The target was a DUF1285 domain-containing protein from Shewanella.

Target sequence: MSQTAQQALNSLTKQAALCTDEALFHIDEKGEWFYLKSALPQKFSRLFSTILYCIDNEHFLITPVEKLKVSVVKAPLCIVDYAYHFDYGQGEKRTDLEQNNAFTVRTSLDTDYDVQALSHFICGVDGITVGLDRGLIAALNRACYYRFINEFI

Starting minibinder sequence: SEELFEEFERVARNFENMSEEEKLSALLIFLLEMVRAGVSPDEIWDRMSRIARRYSPEFVRRALGEDAGEQ

Computed backbone of the complex, before any changes:
């Protein structure tokens, strides 16, 4: 175990955090990530999304050593596909507890999230959204929006 | 820069004594710092994955997916 490697990182990141009153990371309306004005590769964005949190309508990357602001234009996650799970398996219907996840949604970052029930989707004038892990909101892309409307609305 | 990669390798030498959450945290901390330092994404990916793979190939597979590059 490197006894001081983590502490050295903490010192560097604390100085960087002092310089980060402004959000240096940005997520656009399509769920694409930027550092300053440079697009990040999807694989970096996917990793960063695992530590992205929404707290009191603000977004942060949170590690054990720092908390960095992220600006978000519309929603931090963009849903590009979903699966609806209406098959309850072994011939008898199970309780809602055993079928907790009516949907699996896939984001533009190639990450999957479970959604417990159809009622968790919010249909508004600006599109369809759903709450996911860590307080994050995900928005259906155009194709998913029309598919969802046709299937469930 | 080179100092960030050297420090990451120092941490990665201890991966066998670290939990999966600790390894992922270390990876993300260094990834964030290298991005902020302006290291190119290709250099970051190539060098960090190579370093991490040296000390924990299983973690790299889980965290970064199957790597199409050098094994």

All structures and effects on binding described here were computed, and none has been tested by experiment.

The first round made the mutation F30W in the binder's second helix, where Phe30 rested against the target's Leu9. Predicted affinity fell sharply. Trp30 kept no stable contact with the target, which suggests that the larger double ring could not settle where the phenyl ring had fitted.

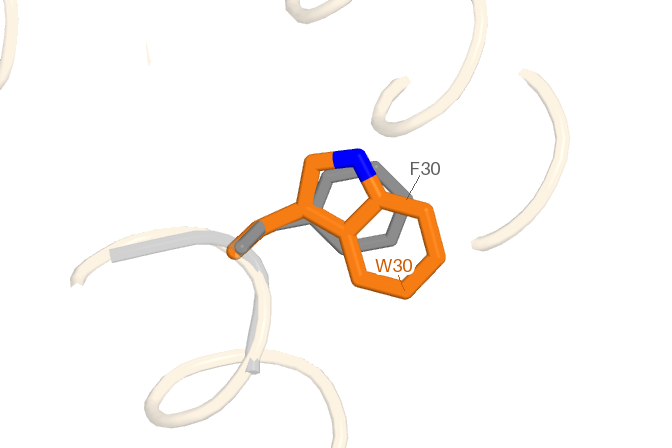
F30W, with the old binder laid onto the new pose, the old side chain in gray and the new in orange; target residues, blue in close-ups, are too distant to appear here. Only one of the repeated predictions is pictured each time, with dashes for its possible hydrogen bonds; the text counts only contacts that most of the models share.

Round two tried E33K, reversing the charge of a second-helix glutamate that had no lasting contact with the target. The score was essentially unchanged, and the starting design was retained. Lys33 only grazed the target's Leu12 and Gln15, probably too lightly to matter.

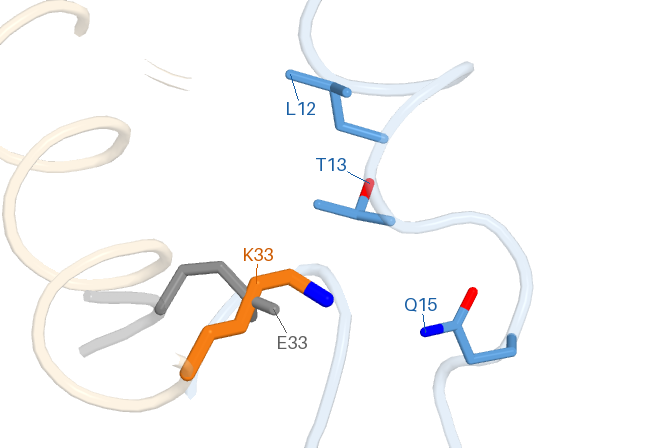
E33K, with the target's Leu12, Thr13 and Gln15.

In the fourth helix, L64F replaced a leucine that lay against the target's Leu47. The variant performed about as well as the starting design in silico and was not kept. Phe64 merely brushed the target's Arg46, while the binder's Leu27 picked up a contact with target Leu47, perhaps making up for the one lost.

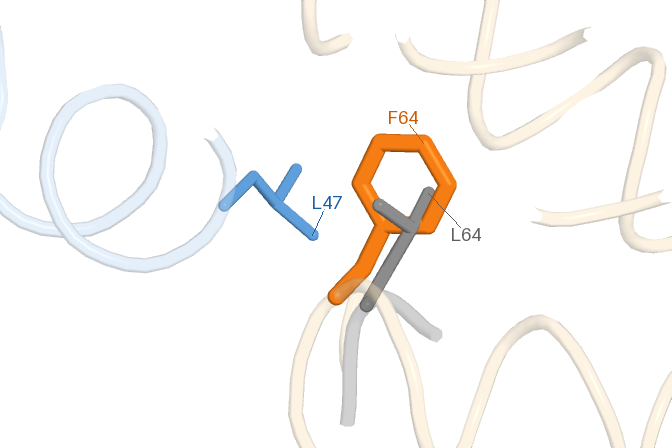
L64F, with the target's Leu47.

The mutation V35P altered a second-helix valine nestled among the target's Phe25, Tyr35 and Phe44. The modelled interface deteriorated. In a shifted pose, Pro35 met the target's Leu36, and the binder's Glu7 and Val11 reached the target's N-terminal helix. However, binder Ser25 left target Pro64, and binder Leu28 left target Leu47 and Ile51. Proline cannot donate a backbone hydrogen bond, so it may have distorted the helix.

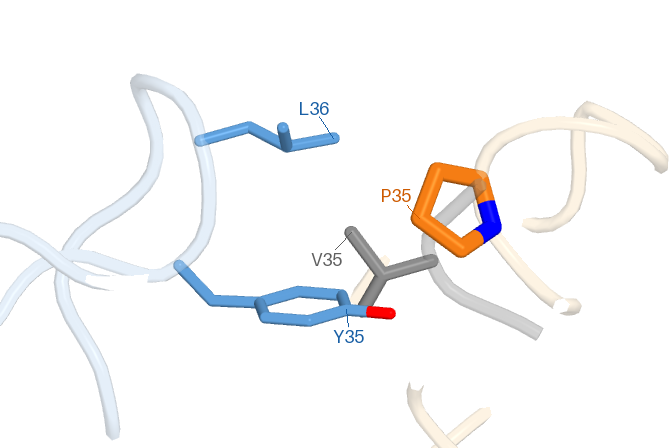
V35P, with the old binder laid onto the new pose beside the target's Tyr35 and Leu36.

Round five tested R36N at the neighbouring position. Arg36 lay along the target's Tyr35 and Leu68 and formed a salt bridge with its Glu66. The variant was predicted to bind far worse. Asn36 hardly reached Tyr35, and the binder shifted, gaining some hydrophobic contacts but again losing those of its Ser25 with target Pro64 and its Leu28 with target Leu47 and Ile51. A short polar amide probably could not replace the nonpolar stretch of arginine's side chain.

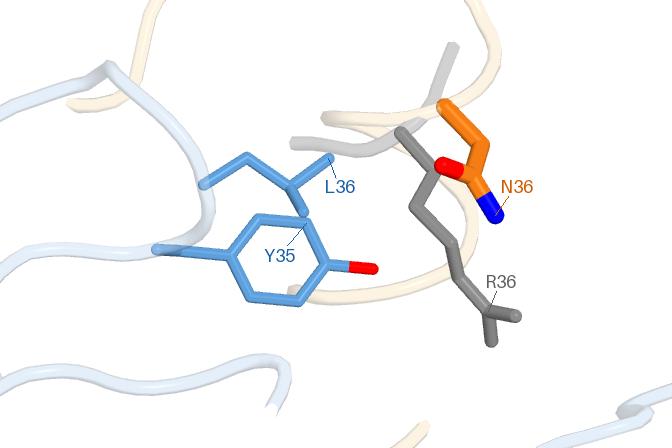
R36N, with the old binder laid onto the new pose beside the target's Tyr35 and Leu36.

Next came I29N, at a second-helix isoleucine that touched the target's Leu9, Thr63 and Val65. This design was far inferior by the score. Asn29 kept only a faint contact with Val65, and the binder's Leu28 parted from the target's Phe48. The largely nonpolar patch likely offered the amide little in return for shedding its water.

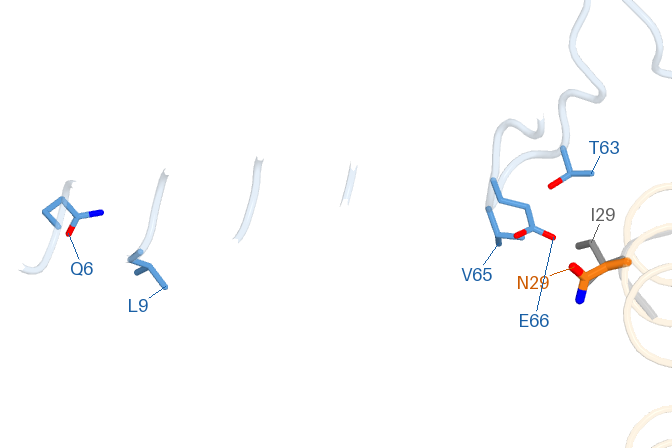
I29N, with the target's Gln6, Leu9, Thr63, Val65 and Glu66.

In the third helix, P41L changed the binder's Pro41, which sat against the target's own Pro41 and its Phe44. Predicted affinity dropped steeply. Leu41 touched the target's Leu40 instead, and the binder's Leu31, Val35 and Arg36 lost contact with target Leu47, Phe44 and Tyr35, respectively. The branched side chain seems to have fitted poorly enough to loosen packing elsewhere.

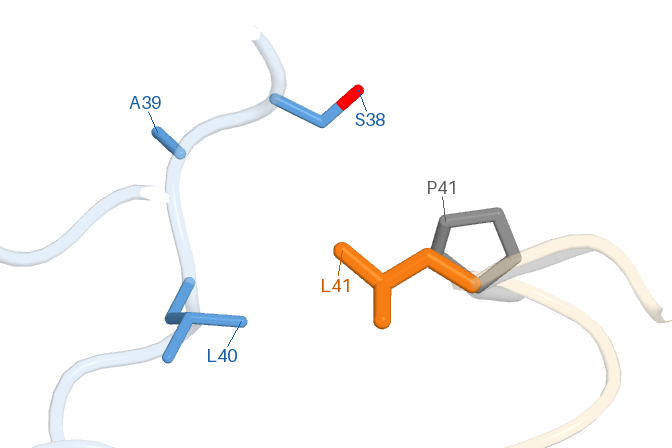
P41L, with the old binder laid onto the new pose beside the target's Ser38, Ala39 and Leu40.

Round eight returned to the binder's Phe30, the partner of target Leu9, with F30L. It underperformed the starting design in silico by a wide margin. Like tryptophan, leucine held no steady contact with the target. With both a larger and a smaller hydrophobic residue faring badly, the position appeared to depend on phenylalanine's particular shape.

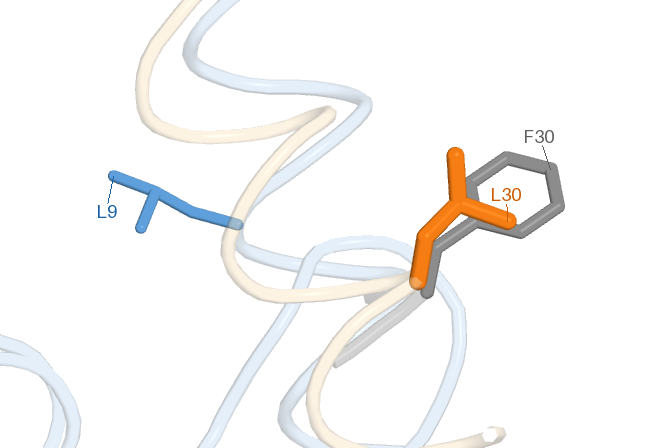
F30L, with the target's Leu9.

The mutation M48V shortened a third-helix methionine that made no consistent contact with the target. Predicted affinity rose, and this became the best design so far. Val48 did not engage the target either, and the binder's Leu31 lost its contacts with target Phe44 and Leu47. The contacts do not explain the gain, though altered packing within the binder is one possibility.

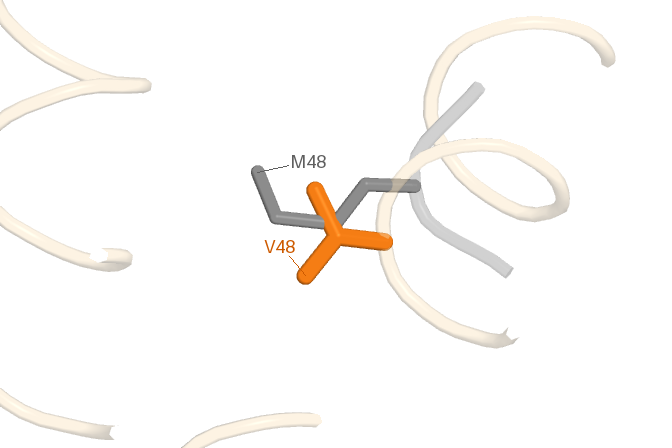
M48V, with no target residue near enough to be drawn.

With Val48 in place, R36L replaced the arginine that touched the target's Tyr35 and Leu68 and paired with its Glu66. Predicted affinity held about level, and arginine stayed. Leu36 preserved the packing against Tyr35 and Leu68 without the salt bridge, although binder Leu28 and Ile29 lost target Ile51 and Val65, respectively. Set beside R36N, this suggests that nonpolar contact mattered more here than charge.

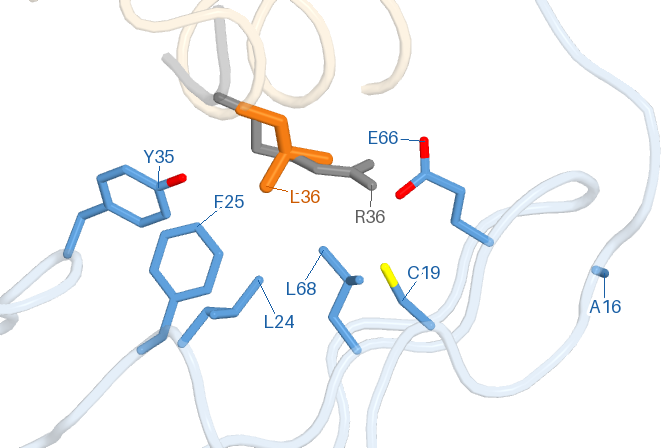
R36L, with target residues including Phe25, Tyr35, Glu66 and Leu68.

Round eleven made I29L, exchanging the isoleucine against the target's Leu9, Thr63 and Val65 for its isomer. The modelled interface deteriorated greatly. Leu29 retained only Thr63. Hydrophobicity alone was evidently insufficient, and moving the branch one carbon farther from the backbone probably spoiled the fit.

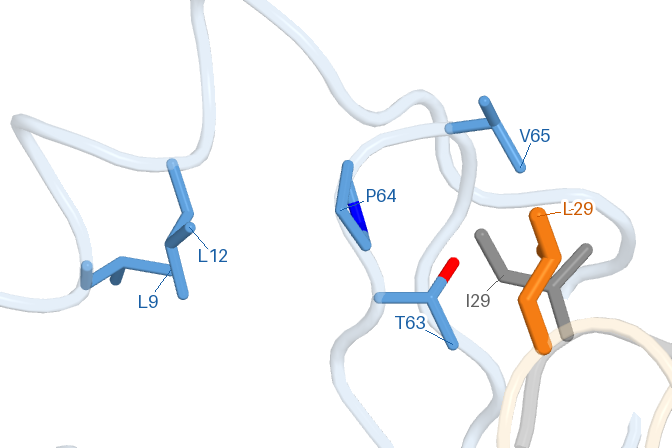
I29L, with the target's Leu9, Leu12, Thr63, Pro64 and Val65.

In the third helix, W45K replaced a tryptophan that spanned the target's Lys43, Phe44 and Leu47. The variant was predicted to bind much worse than the best design so far. It could not be placed reliably on the target, so its contacts are unknown. Lysine removed a broad aromatic surface and would have brought a positive charge near target Lys43, and either change could have contributed.

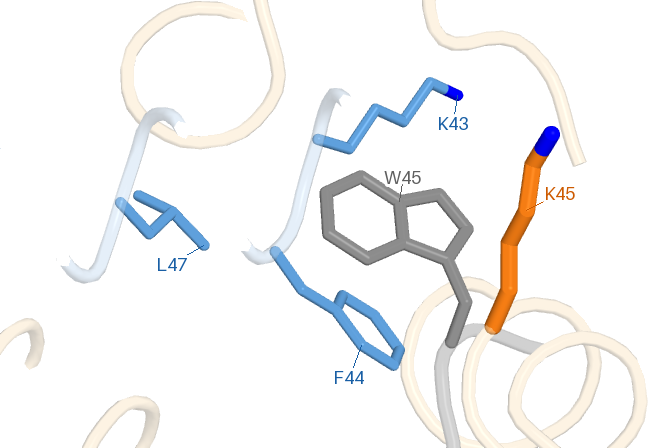
W45K, with the target's Lys43, Phe44 and Leu47.

The mutation S25D put a negative charge early in the second helix, where Ser25 touched the target's Pro64. It outperformed the best design so far in silico and was carried forward with M48V. Asp25 touched the same proline, so the contacts offer no clear reason. Aspartate is often favorable near the start of a helix, which may have helped.

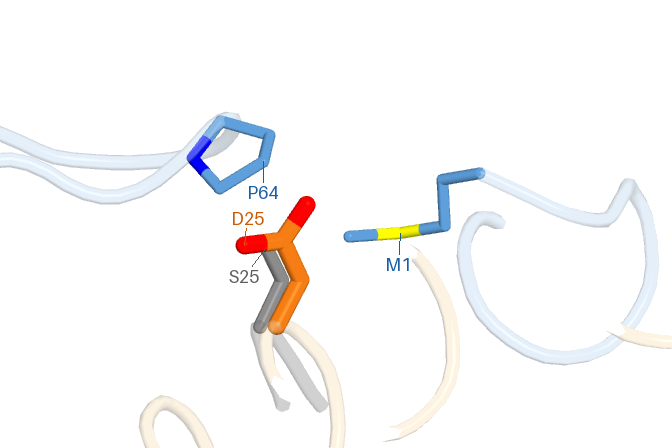
S25D, with the target's Met1 and Pro64.

Round fourteen tried P41H, at the binder proline that met the target's Pro41 and Phe44. The modelled interface improved, and the mutation joined M48V and S25D. His41 kept both contacts and added target Leu40, while the binder's Leu64 regained target Leu47. A flat ring apparently could reach Leu40 without giving up the original partners, as leucine had done in an earlier background.

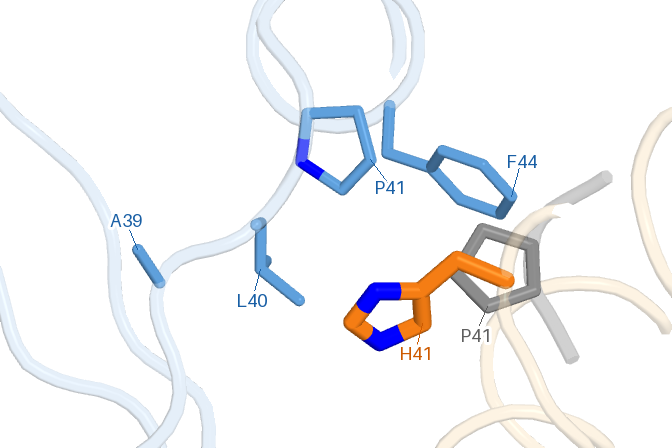
P41H, with the target's Ala39, Leu40, Pro41 and Phe44.

In the second helix, A26E changed an alanine that just skimmed the target's Leu9. The variant was comparable by the score and was not adopted. Glu26 formed no persistent contact with the target, so its charge probably remained in solvent at little cost.

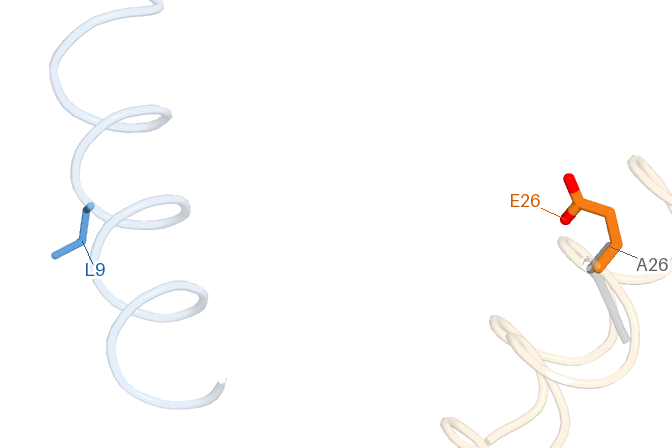
A26E, with the target's Leu9.

The mutation I29V trimmed the binder's Ile29, which in this design lay against the target's Thr63 and Val65. Predicted affinity hardly moved, and isoleucine was retained. Val29 held both contacts. Valine, like isoleucine, branches at the beta carbon, which may explain why it was tolerated when leucine and asparagine were not.

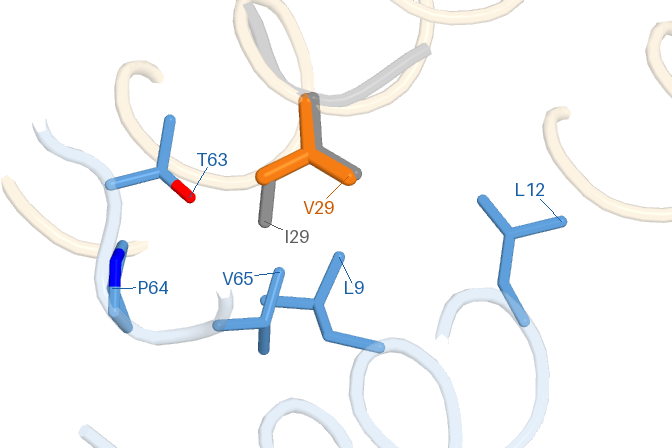
I29V, with the target's Leu9, Leu12, Thr63, Pro64 and Val65.

Round seventeen made H41F, replacing the histidine that contacted the target's Leu40, Pro41 and Phe44. The variant was predicted to bind about equally well, so histidine remained. Phe41 reached the same residues, although the binder's Val35 lost target Phe25. The benefit at this position therefore seemed to come from a flat aromatic ring more than from histidine's polar nitrogens.

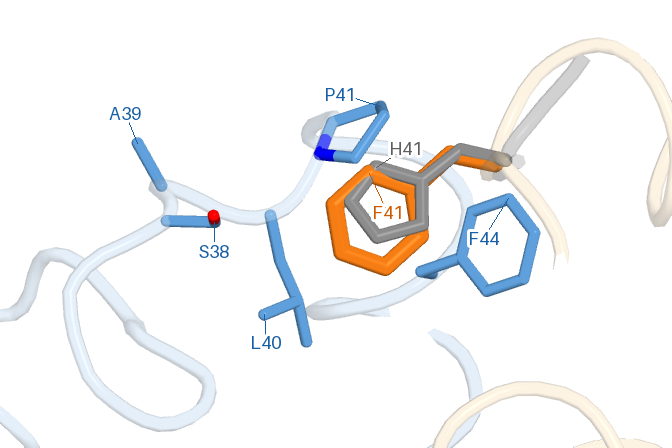
H41F, with the target's Ser38, Ala39, Leu40, Pro41 and Phe44.

The best design overall combined S25D, P41H and M48V. It was far superior to the starting design by the score, and its interface was predicted with confidence.

Final sequence: SEELFEEFERVARNFENMSEEEKLDALLIFLLEMVRAGVSHDEIWDRVSRIARRYSPEFVRRALGEDAGEQ

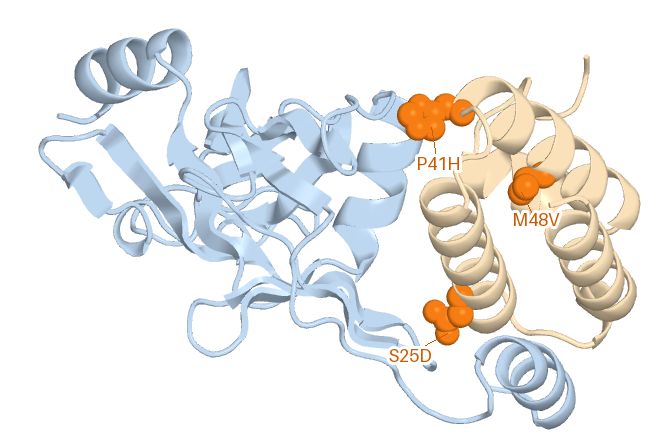
The whole final complex, with the target in pale blue, the binder in pale orange and the side chains changed by S25D, P41H and M48V as orange spheres.

Taken together, the predictions favored a mostly hydrophobic face built from the binder's second and third helices. The binder's Leu28, Leu31, Leu32 and Val35 covered a target surface that included Phe25, Phe44, Leu47, Phe48 and Leu68, although those three leucines were never varied. Binder Ile44, Trp45 and Leu64 added to the packing around target Phe44 and Leu47.

Shape appeared to count as much as hydrophobicity. On the binder, the models favored a beta-branched isoleucine or valine at 29, phenylalanine at 30, an aromatic ring at 41 and tryptophan at 45. Position 36 accepted arginine or leucine, both with enough nonpolar surface to meet the target's Tyr35 and Leu68. Aspartate at 25 and valine at 48 were also favored, for reasons the contacts did not reveal, while peripheral positions 26 and 33 tolerated changes in charge. The predictions argued against asparagine at 29 or 36, lysine at 45, proline at 35, and hydrophobic replacements of a different shape, namely leucine at 29, 30 or 41 and tryptophan at 30.